# Designing a nanobody against a Tessaracoccus DUF6966 domain-containing protein

Target, a DUF6966 domain-containing protein from Tessaracoccus: MTNDQDVQARTASFLAHAREVEAILQEAGEVKWLQWISRAIADVEASRVAGFELVLAGFRGGMGSFNDFVIHPLNGHTVTRDAVEQVNDRLRREASAAVADARFVTRALGR

Starting nanobody, numbered sequentially along the chain: QVQLQESGGGLVQAGGSLRLTCALSERPGNPLAMGWFRQPPGKEREFVASLRWSDNSAHYTDSVKGRFTISRDNAENTLYLQMNSLKTEDTAVYYCAALVYDRELGRAFGEYWGQGTQVTVSS

Computed backbone of the complex, before any changes:
């Protein structure tokens, strides 16, 4: 009831934020993390909780996790040096929102 | 403070080779990535090559592919750029750059630059 409505709302929110992350990564030419977010979106669209878990797993750990990822020419990305701060700020905002939604949903589903 | 020390620049004839070296000072831990930019005479600084530290993936601007090779020392925070088949249009000041996780700047990362080393390719 209320829990189901909240899960539906947070799932829709997750997908909106994840699609923004996907668009940012695609524009930057990032391959690895694009595949990761696109797979998570596909899983969630198919009603598979594994999509939320995949996003959360990307934020576990230290170096090499999404926490340490930055869009930058030095990482091989299509971005001007002047745009790096703005693009990464946007990436972090959208990714953090997606993570918050994923945490909410997985906890609500007992996972 | 993180500092970068470049070496290996100089004067070389077209078709020749140079090897640039960049050492990341101190022990801030591994960088996230390191690479090279260059500034040709009268032009803006442009990307040349980079190495992502987590997976050793290398990235090159199109004009240097097949001629330049970026690499690192396995044990050190030292970056190399092997420049072969040099052309007069490769003449530039070459700058080493690093991305380092740097909480001291209030950001997730800091961007650090060397002083630059001149590469001059004569015909």
């Amino acid at each position: 009831m209320t829990n189901d409505q909240d899960v539906q709302a947070r799932t829709a929110s997750f997908l909106a934020h994840a699609r923004e992350v996907e668009a940012i990564l695609q524009e930057a030419g990032e391959v690895k993390w694009l595949q990761w977010i696109s797979r998570a979106i596909a899983d969630v669209e198919a009603s598979r909780v594994a999509g939320f878990e995949l996003v959360l797993a990307g934020f576990r750990g230290g170096m090499g996790s999404f926490n340490d990822f930055v869009i930058h020419p030095l990482n091989g990305h299509t971005v001007t040096r002047d745009a790096v701060e703005q693009v990464n700020d946007r990436l972090r905002r959208e990714a953090s929102a997606a993570v918050a939604d994923a945490r909410f949903v997985t906890r609500a589903l007992g996972r | 403070q993180v500092q970068l020390q470049e070496s290996g620049g100089g004067l070389v004839q077209a078709g020749g080779s140079l090897r640039l070296t960049c050492a990341l000072s101190e022990r801030p831990g591994n960088p996230l990535a390191m690479g090279w930019f260059r500034q040709p005479p009268g032009k803006e600084r442009e990307f040349v090559a980079s190495l992502r530290w987590s997976d050793n993936s290398a990235h090159y601007t199109d004009s240097v592919k097949g001629r330049f090779t970026i690499s690192r020392d396995n044990a050190e925070n030292t970056l190399y750029l092997q420049m072969n088949s040099l052309k007069t249009e490769d003449t530039a000041v070459y700058y080493c750059a690093a991305l380092v996780y740097d909480r001291e700047l209030g950001r997730a990362f800091g961007e650090y630059w060397g002083q630059g080393t001149q590469v001059t390719v004569s015909s």

All structures and binding effects described here are computed predictions, not measurements.

## 1. G35L/S54P/Y101K

Problem: The binder's Gly35, Ser54 and Tyr101 graze target Leu74, Gly64 and Asp68, respectively. What does G35L/S54P/Y101K do?

Solution: Predicted binding is much weaker, so the starting design stays. The variant cannot be placed reliably on the target, leaving the cause unclear.

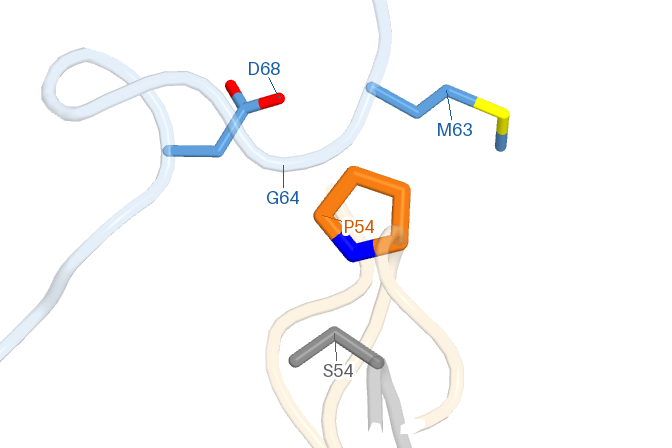
S54P near target Met63, Gly64 and Asp68, with the old side chain gray, the new one orange and target residues blue. Here and below, any dashes link polar atoms that lie close in one sampled model; some don't hold up in repeat predictions, and the text doesn't count them.

## 2. L99M/R107D

Problem: In CDR3, Leu99 rests against target Val70 and His72, while Arg107 forms a salt bridge with target Glu85. How does L99M/R107D fare?

Solution: It is predicted to weaken binding. Met99 contacts target His72 and Leu74, and Asp107 has no steady partner. Reversing the charge near target Glu85 may be costly, though the methionine could contribute.

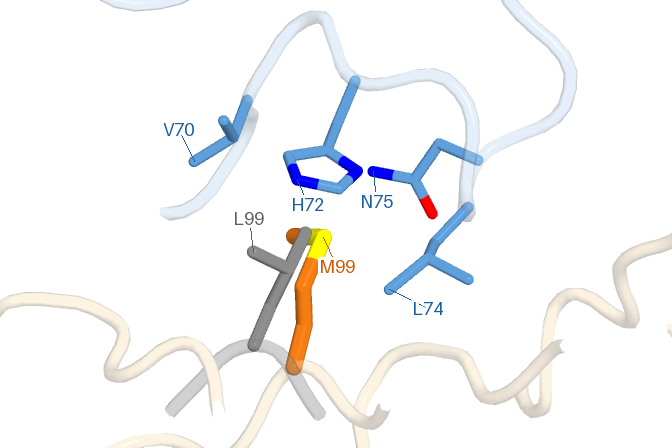
L99M beside target Val70, His72, Leu74 and Asn75.

## 3. L32R/R52L/L99Y

Problem: Binder Leu32 brushes target Asp68, Val70 and Asn75, and binder Leu99 meets target Val70 and His72. CDR2's Arg52 pairs with target Glu30 and hydrogen-bonds to target His77 and the Asn75 backbone. What follows from L32R/R52L/L99Y?

Solution: The predicted effect is strongly negative, with no dependable binding geometry. Losing Arg52's polar bonds and crowding position 99 are both possible causes.

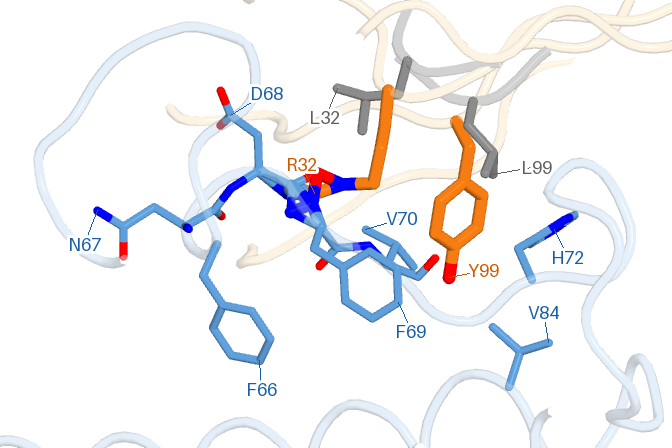
L99Y and L32R near target Asp68, Val70 and His72.

## 4. N30A/G35D/H59Q

Problem: In CDR1, Asn30 contacts target Met63 and Gly35 skims target Leu74. CDR2's His59 lies against target Asn75 and Gly76. How does N30A/G35D/H59Q compare?

Solution: It is predicted to be highly deleterious, and its placement is uncertain. Position 35 may lack room for a side chain, but this variant does not isolate it.

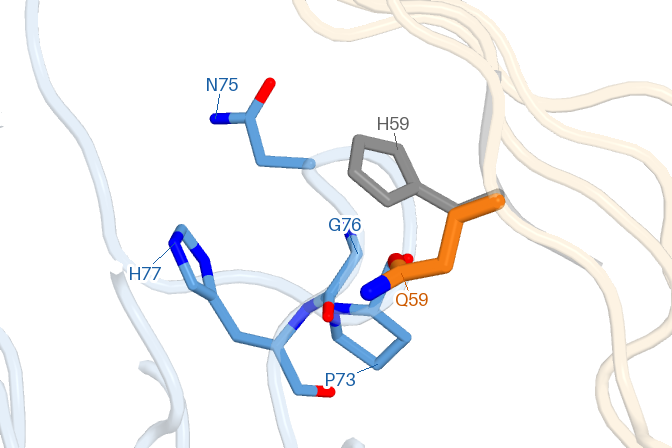
H59Q overlaid on the earlier design's pose, near target Asn75, Gly76 and His77.

## 5. P31D/S50K

Problem: Binder Pro31 just reaches target Met63. Ser50, in CDR2, nestles against target Leu74 and hydrogen-bonds to its backbone. What happens with P31D/S50K?

Solution: Predicted binding is far weaker, and no trustworthy complex emerges. Lysine is probably too long to replace serine's close hydrogen bond, although Asp31 may also matter.

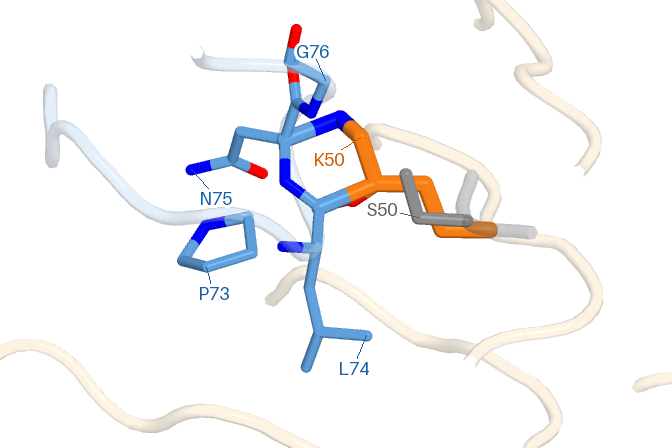
S50K beside target Pro73, Leu74, Asn75 and Gly76.

## 6. Y101L/L105G

Problem: In CDR3, Tyr101 lightly touches target Asp68, and Leu105 has no lasting contact. What does Y101L/L105G do?

Solution: It is predicted to strengthen binding and becomes the best design so far. Leu101 settles against target Asp68, with which binder Arg103 gains a salt bridge, and binder Glu111 gains packing against target His72. The two smaller residues may let the loop sit closer.

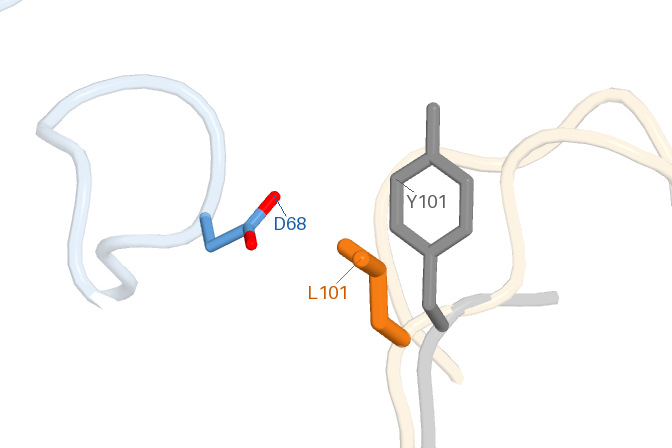
Y101L beside target Asp68.

## 7. L32F/L51R/A97S

Problem: Binder Leu32 now leans on target Met63. Binder Ala97 contacts target Leu74, which CDR2's Leu51 only grazes. How does L32F/L51R/A97S fare?

Solution: It is predicted to be neutral and is not kept. Phe32 meets target Val70, while Arg51 and Ser97 skim target Leu74. Contacts gained and lost elsewhere may cancel out.

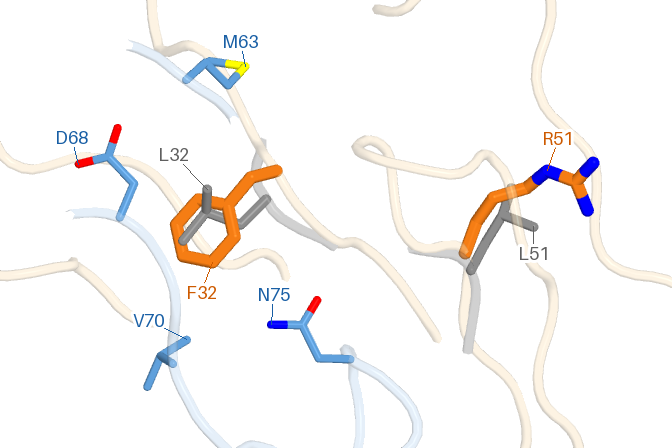
L32F and L51R with target Met63, Asp68, Val70 and Asn75.

## 8. L99Y/L101I

Problem: Binder Leu99 sits against target Val70 and His72, and binder Leu101 against target Asp68. What is the effect of L99Y/L101I?

Solution: The pair is predicted to weaken binding greatly, leaving no reliable arrangement. Tyrosine's bulk or isoleucine's branching near the backbone could disturb the fit of CDR3.

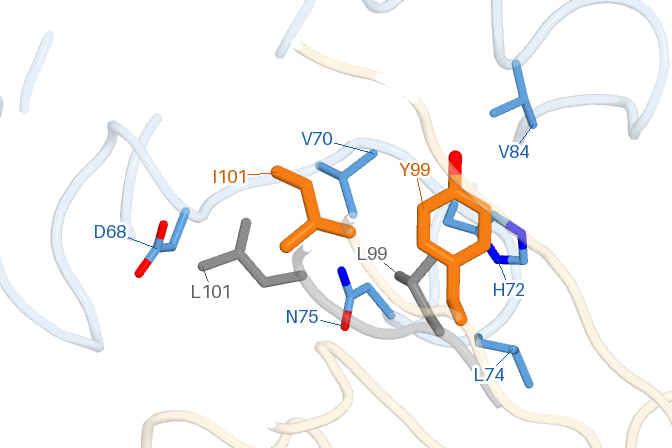
L99Y and L101I near target Asp68, Val70 and His72.

## 9. L32I

Problem: Leu32, in CDR1, rests on target Met63. What does L32I do alone?

Solution: Predicted binding is essentially unchanged, so leucine stays. Ile32 only brushes target Asp68, Val70 and Asn75, while binder Arg52 gains a hydrogen bond to that asparagine. Position 32 seems to accept several hydrophobic shapes.

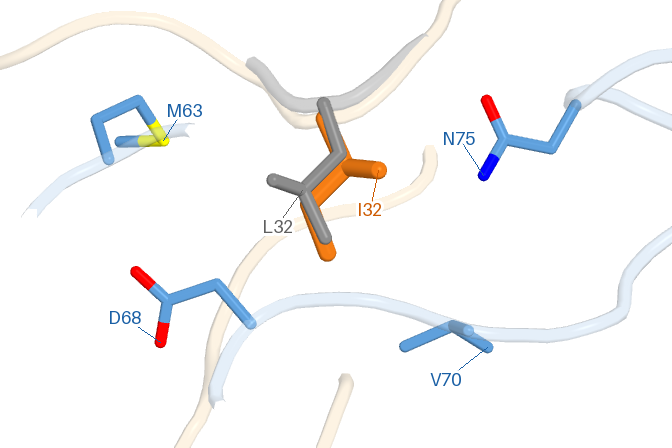
L32I among target Met63, Asp68, Val70 and Asn75.

## 10. S50D/L51F

Problem: Binder Ser50 hydrogen-bonds to the backbone of target Pro73 and Leu74, and its neighbor Leu51 just reaches the latter. How does S50D/L51F compare?

Solution: The predicted effect is sharply negative. Asp50 loses those bonds and keeps only glancing contacts, and Phe51 has no steady partner. A likely reason is that charged aspartate cannot donate hydrogen bonds as serine's hydroxyl can.

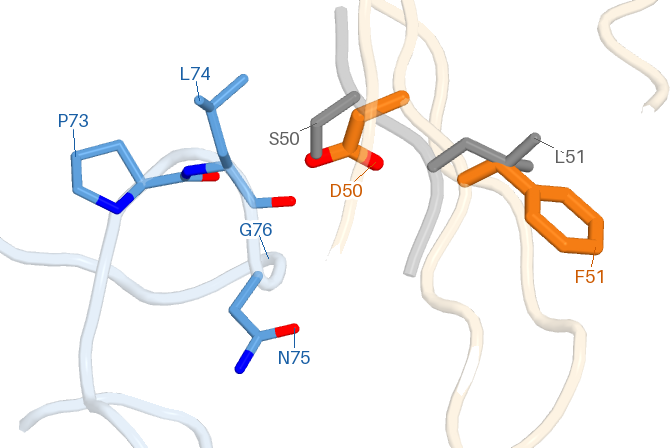
S50D and L51F beside target Pro73, Leu74, Asn75 and Gly76.

## 11. G35F

Problem: Binder Gly35 makes faint contact with target Leu74. What happens with G35F?

Solution: This substitution is predicted to be highly deleterious, and no credible complex forms. Since the leucine and aspartate variants also fare badly, glycine probably leaves space that target Leu74 or the nanobody's own fold needs.

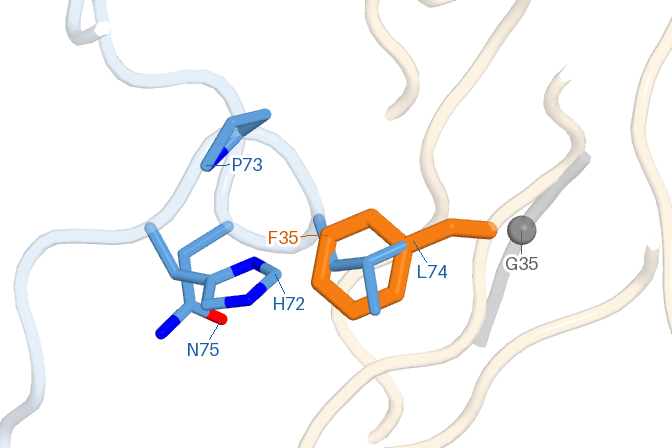
G35F overlaid on the earlier design's pose, near target His72, Pro73 and Leu74.

## 12. L32P/S50R/F109Y

Problem: On the binder, Leu32 contacts target Met63, Ser50 bonds to the backbone of target Pro73 and Leu74, and Phe109 covers target Val70 and Val84. What does L32P/S50R/F109Y do?

Solution: Predicted binding is much weaker, with the binder's position unresolved. Arginine may be too large for position 50, though the other substitutions cannot be judged separately.

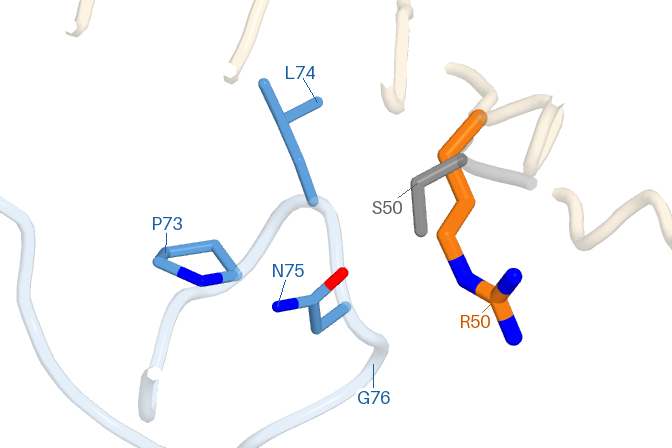
S50R near target Pro73, Leu74, Asn75 and Gly76.

## 13. A98K/L101Y/R103T

Problem: In CDR3, Ala98 grazes target Leu74 and Leu101 meets target Asp68. Binder Arg103 forms a salt bridge with that aspartate and bonds to target Asn67's backbone. How does A98K/L101Y/R103T fare?

Solution: It is predicted to weaken binding severely, and its contacts cannot be assigned. Threonine cannot keep the salt bridge, which may explain part of the loss.

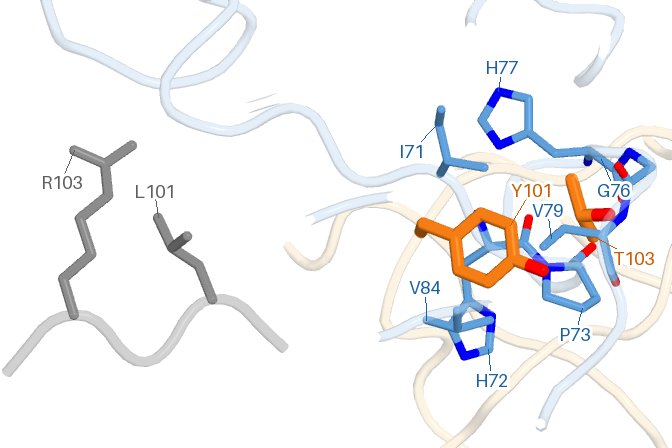
L101Y and R103T overlaid on the earlier design's pose, with target Ile71, His72, Pro73 and Val84.

## 14. P31L/A108R/F109Y

Problem: Binder Pro31 and Ala108 have no steady partners, while Phe109 lies across target Val70 and Val84. What follows from P31L/A108R/F109Y?

Solution: The predicted effect is positive, and all three substitutions carry forward. Arg108 hydrogen-bonds to target Asn67's backbone and lies against target Arg92 despite their like charges. Tyr109 keeps both valines and adds target His72, while Leu31 stays unengaged. The new CDR3 contacts plausibly help, but no substitution can be credited alone.

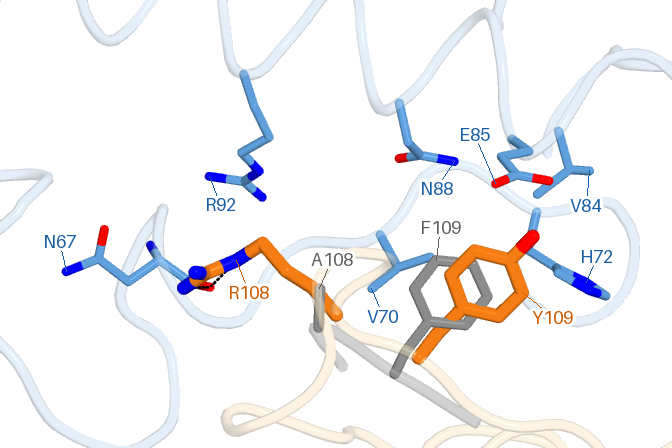
F109Y and A108R near target Asn67, Val70, His72, Val84 and Arg92.

## 15. S50H/R108Y

Problem: Binder Ser50 holds the target's backbone at Pro73 and Leu74, and binder Arg108 does so at Asn67. What does S50H/R108Y do?

Solution: Predicted binding is far weaker than for the best design so far. His50 shifts to target Asn75 and Gly76, and Tyr108 rests on target Val70 and Arg92. Neither keeps its predecessor's hydrogen bonding. Binder Ala33 and Phe47 lose their hold on target Leu74 and Pro73, suggesting that this target loop is unseated.

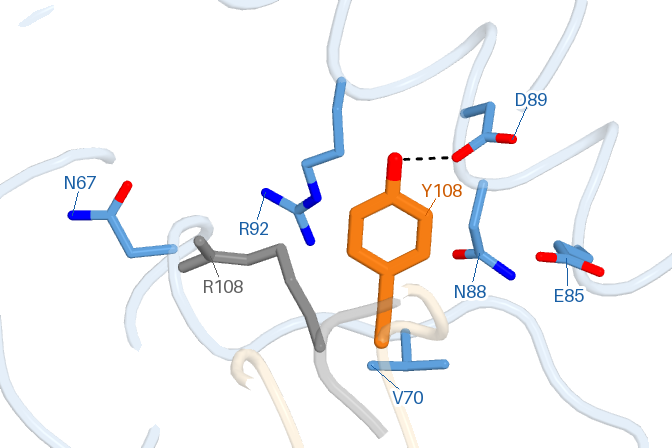
R108Y near target Asn67, Val70 and Arg92.

## 16. G106P

Problem: Gly106, in CDR3, makes no lasting contact with the target. What is the effect of G106P?

Solution: It is predicted to be beneficial and is kept. Pro106 also lacks a steady partner, and binder Tyr109 loses its contact with target His72, so contacts do not explain the gain. Proline may stiffen the loop in a suitable shape.

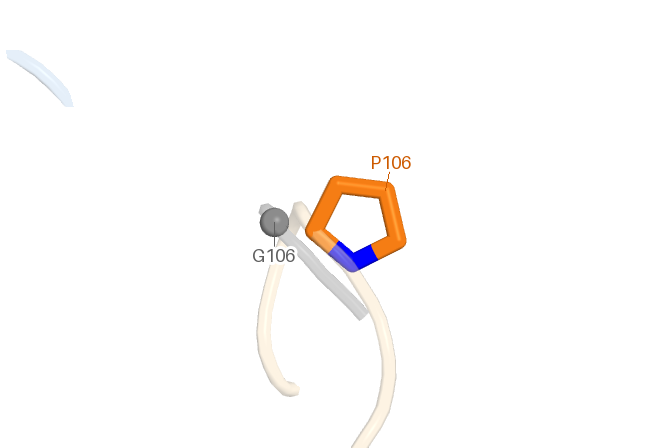
G106P, with no target residue near enough to draw.

## 17. R107T/G110K

Problem: Binder Arg107 now lies against target Glu85, and binder Gly110 has no regular partner. How does R107T/G110K compare?

Solution: Predicted binding is about the same, and the variant is set aside. Thr107 still meets target Glu85, while Lys110 finds no steady contact. Position 107 apparently needs no positive charge here.

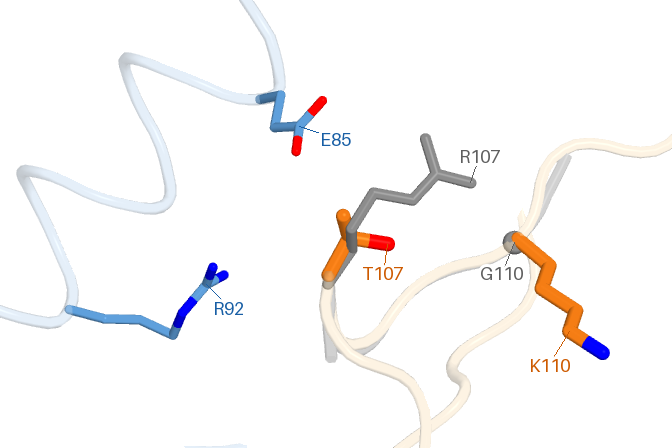
R107T and G110K with target Glu85 and Arg92.

## 18. L99Y

Problem: Binder Leu99 now sits against target His72 and Leu74. What does L99Y do alone?

Solution: It is predicted to weaken binding greatly. Tyr99 adds contact with target Val70 and a hydrogen bond to target Asn75. However, binder Leu32 and Phe37 lose their packing against target Val70 and Arg81, and binder Arg108 loses a salt bridge with target Asp68. The larger ring seems to gain local contacts at the expense of the wider fit, consistent with both earlier Tyr99 variants.

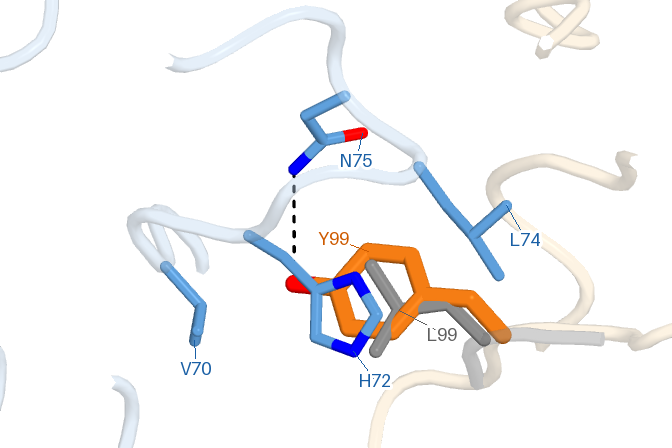
L99Y beside target Val70, His72, Leu74 and Asn75.

## The final design

The best design overall is variant 16: QVQLQESGGGLVQAGGSLRLTCALSERPGNLLAMGWFRQPPGKEREFVASLRWSDNSAHYTDSVKGRFTISRDNAENTLYLQMNSLKTEDTAVYYCAALVLDREGPRRYGEYWGQGTQVTVSS

It carries P31L/Y101L/L105G/G106P/A108R/F109Y. Its predicted binding is much stronger than the starting design's, and its interface is modelled with confidence.

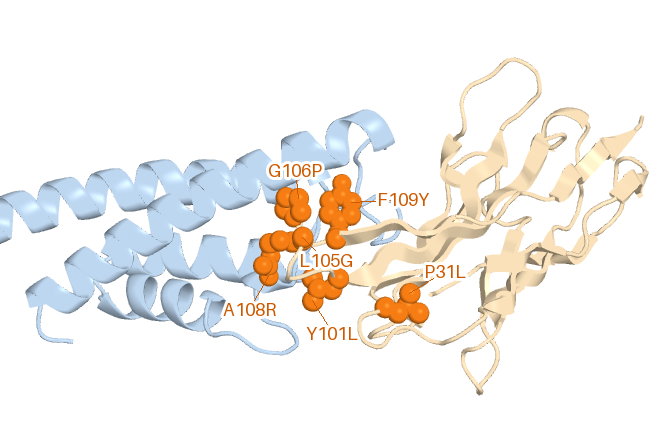
The final complex, with the target pale blue, the binder pale orange and side chains that differ from the start as orange spheres.

## What this target wants from a binder

The predictions favor a close fit around the target loop from His72 to Gly76. The binder's Ala33, Phe37, Phe47 and Leu99 supply hydrophobic surfaces for target Pro73 and Leu74, while binder Gly35 appears to leave necessary room. The binder's small Ser50 hydroxyl and longer Arg52 hydrogen-bond to that loop's backbone, and its Glu111 bonds to target His72.

Around target Asp68, the favored CDR3 offers leucine at 101 and salt-bridging arginines at 103 and 108. An aromatic ring at binder position 109 covers target Val70 and Val84, and proline is favored at 106, perhaps for loop shape. There is more freedom at binder position 32, among hydrophobic residues, and at 107, where threonine is tolerated.

The predictions argue most directly against phenylalanine at binder position 35 and tyrosine at 99, each tested alone. Combined variants also warn against other side chains at 35 and against charged or bulky replacements for Ser50.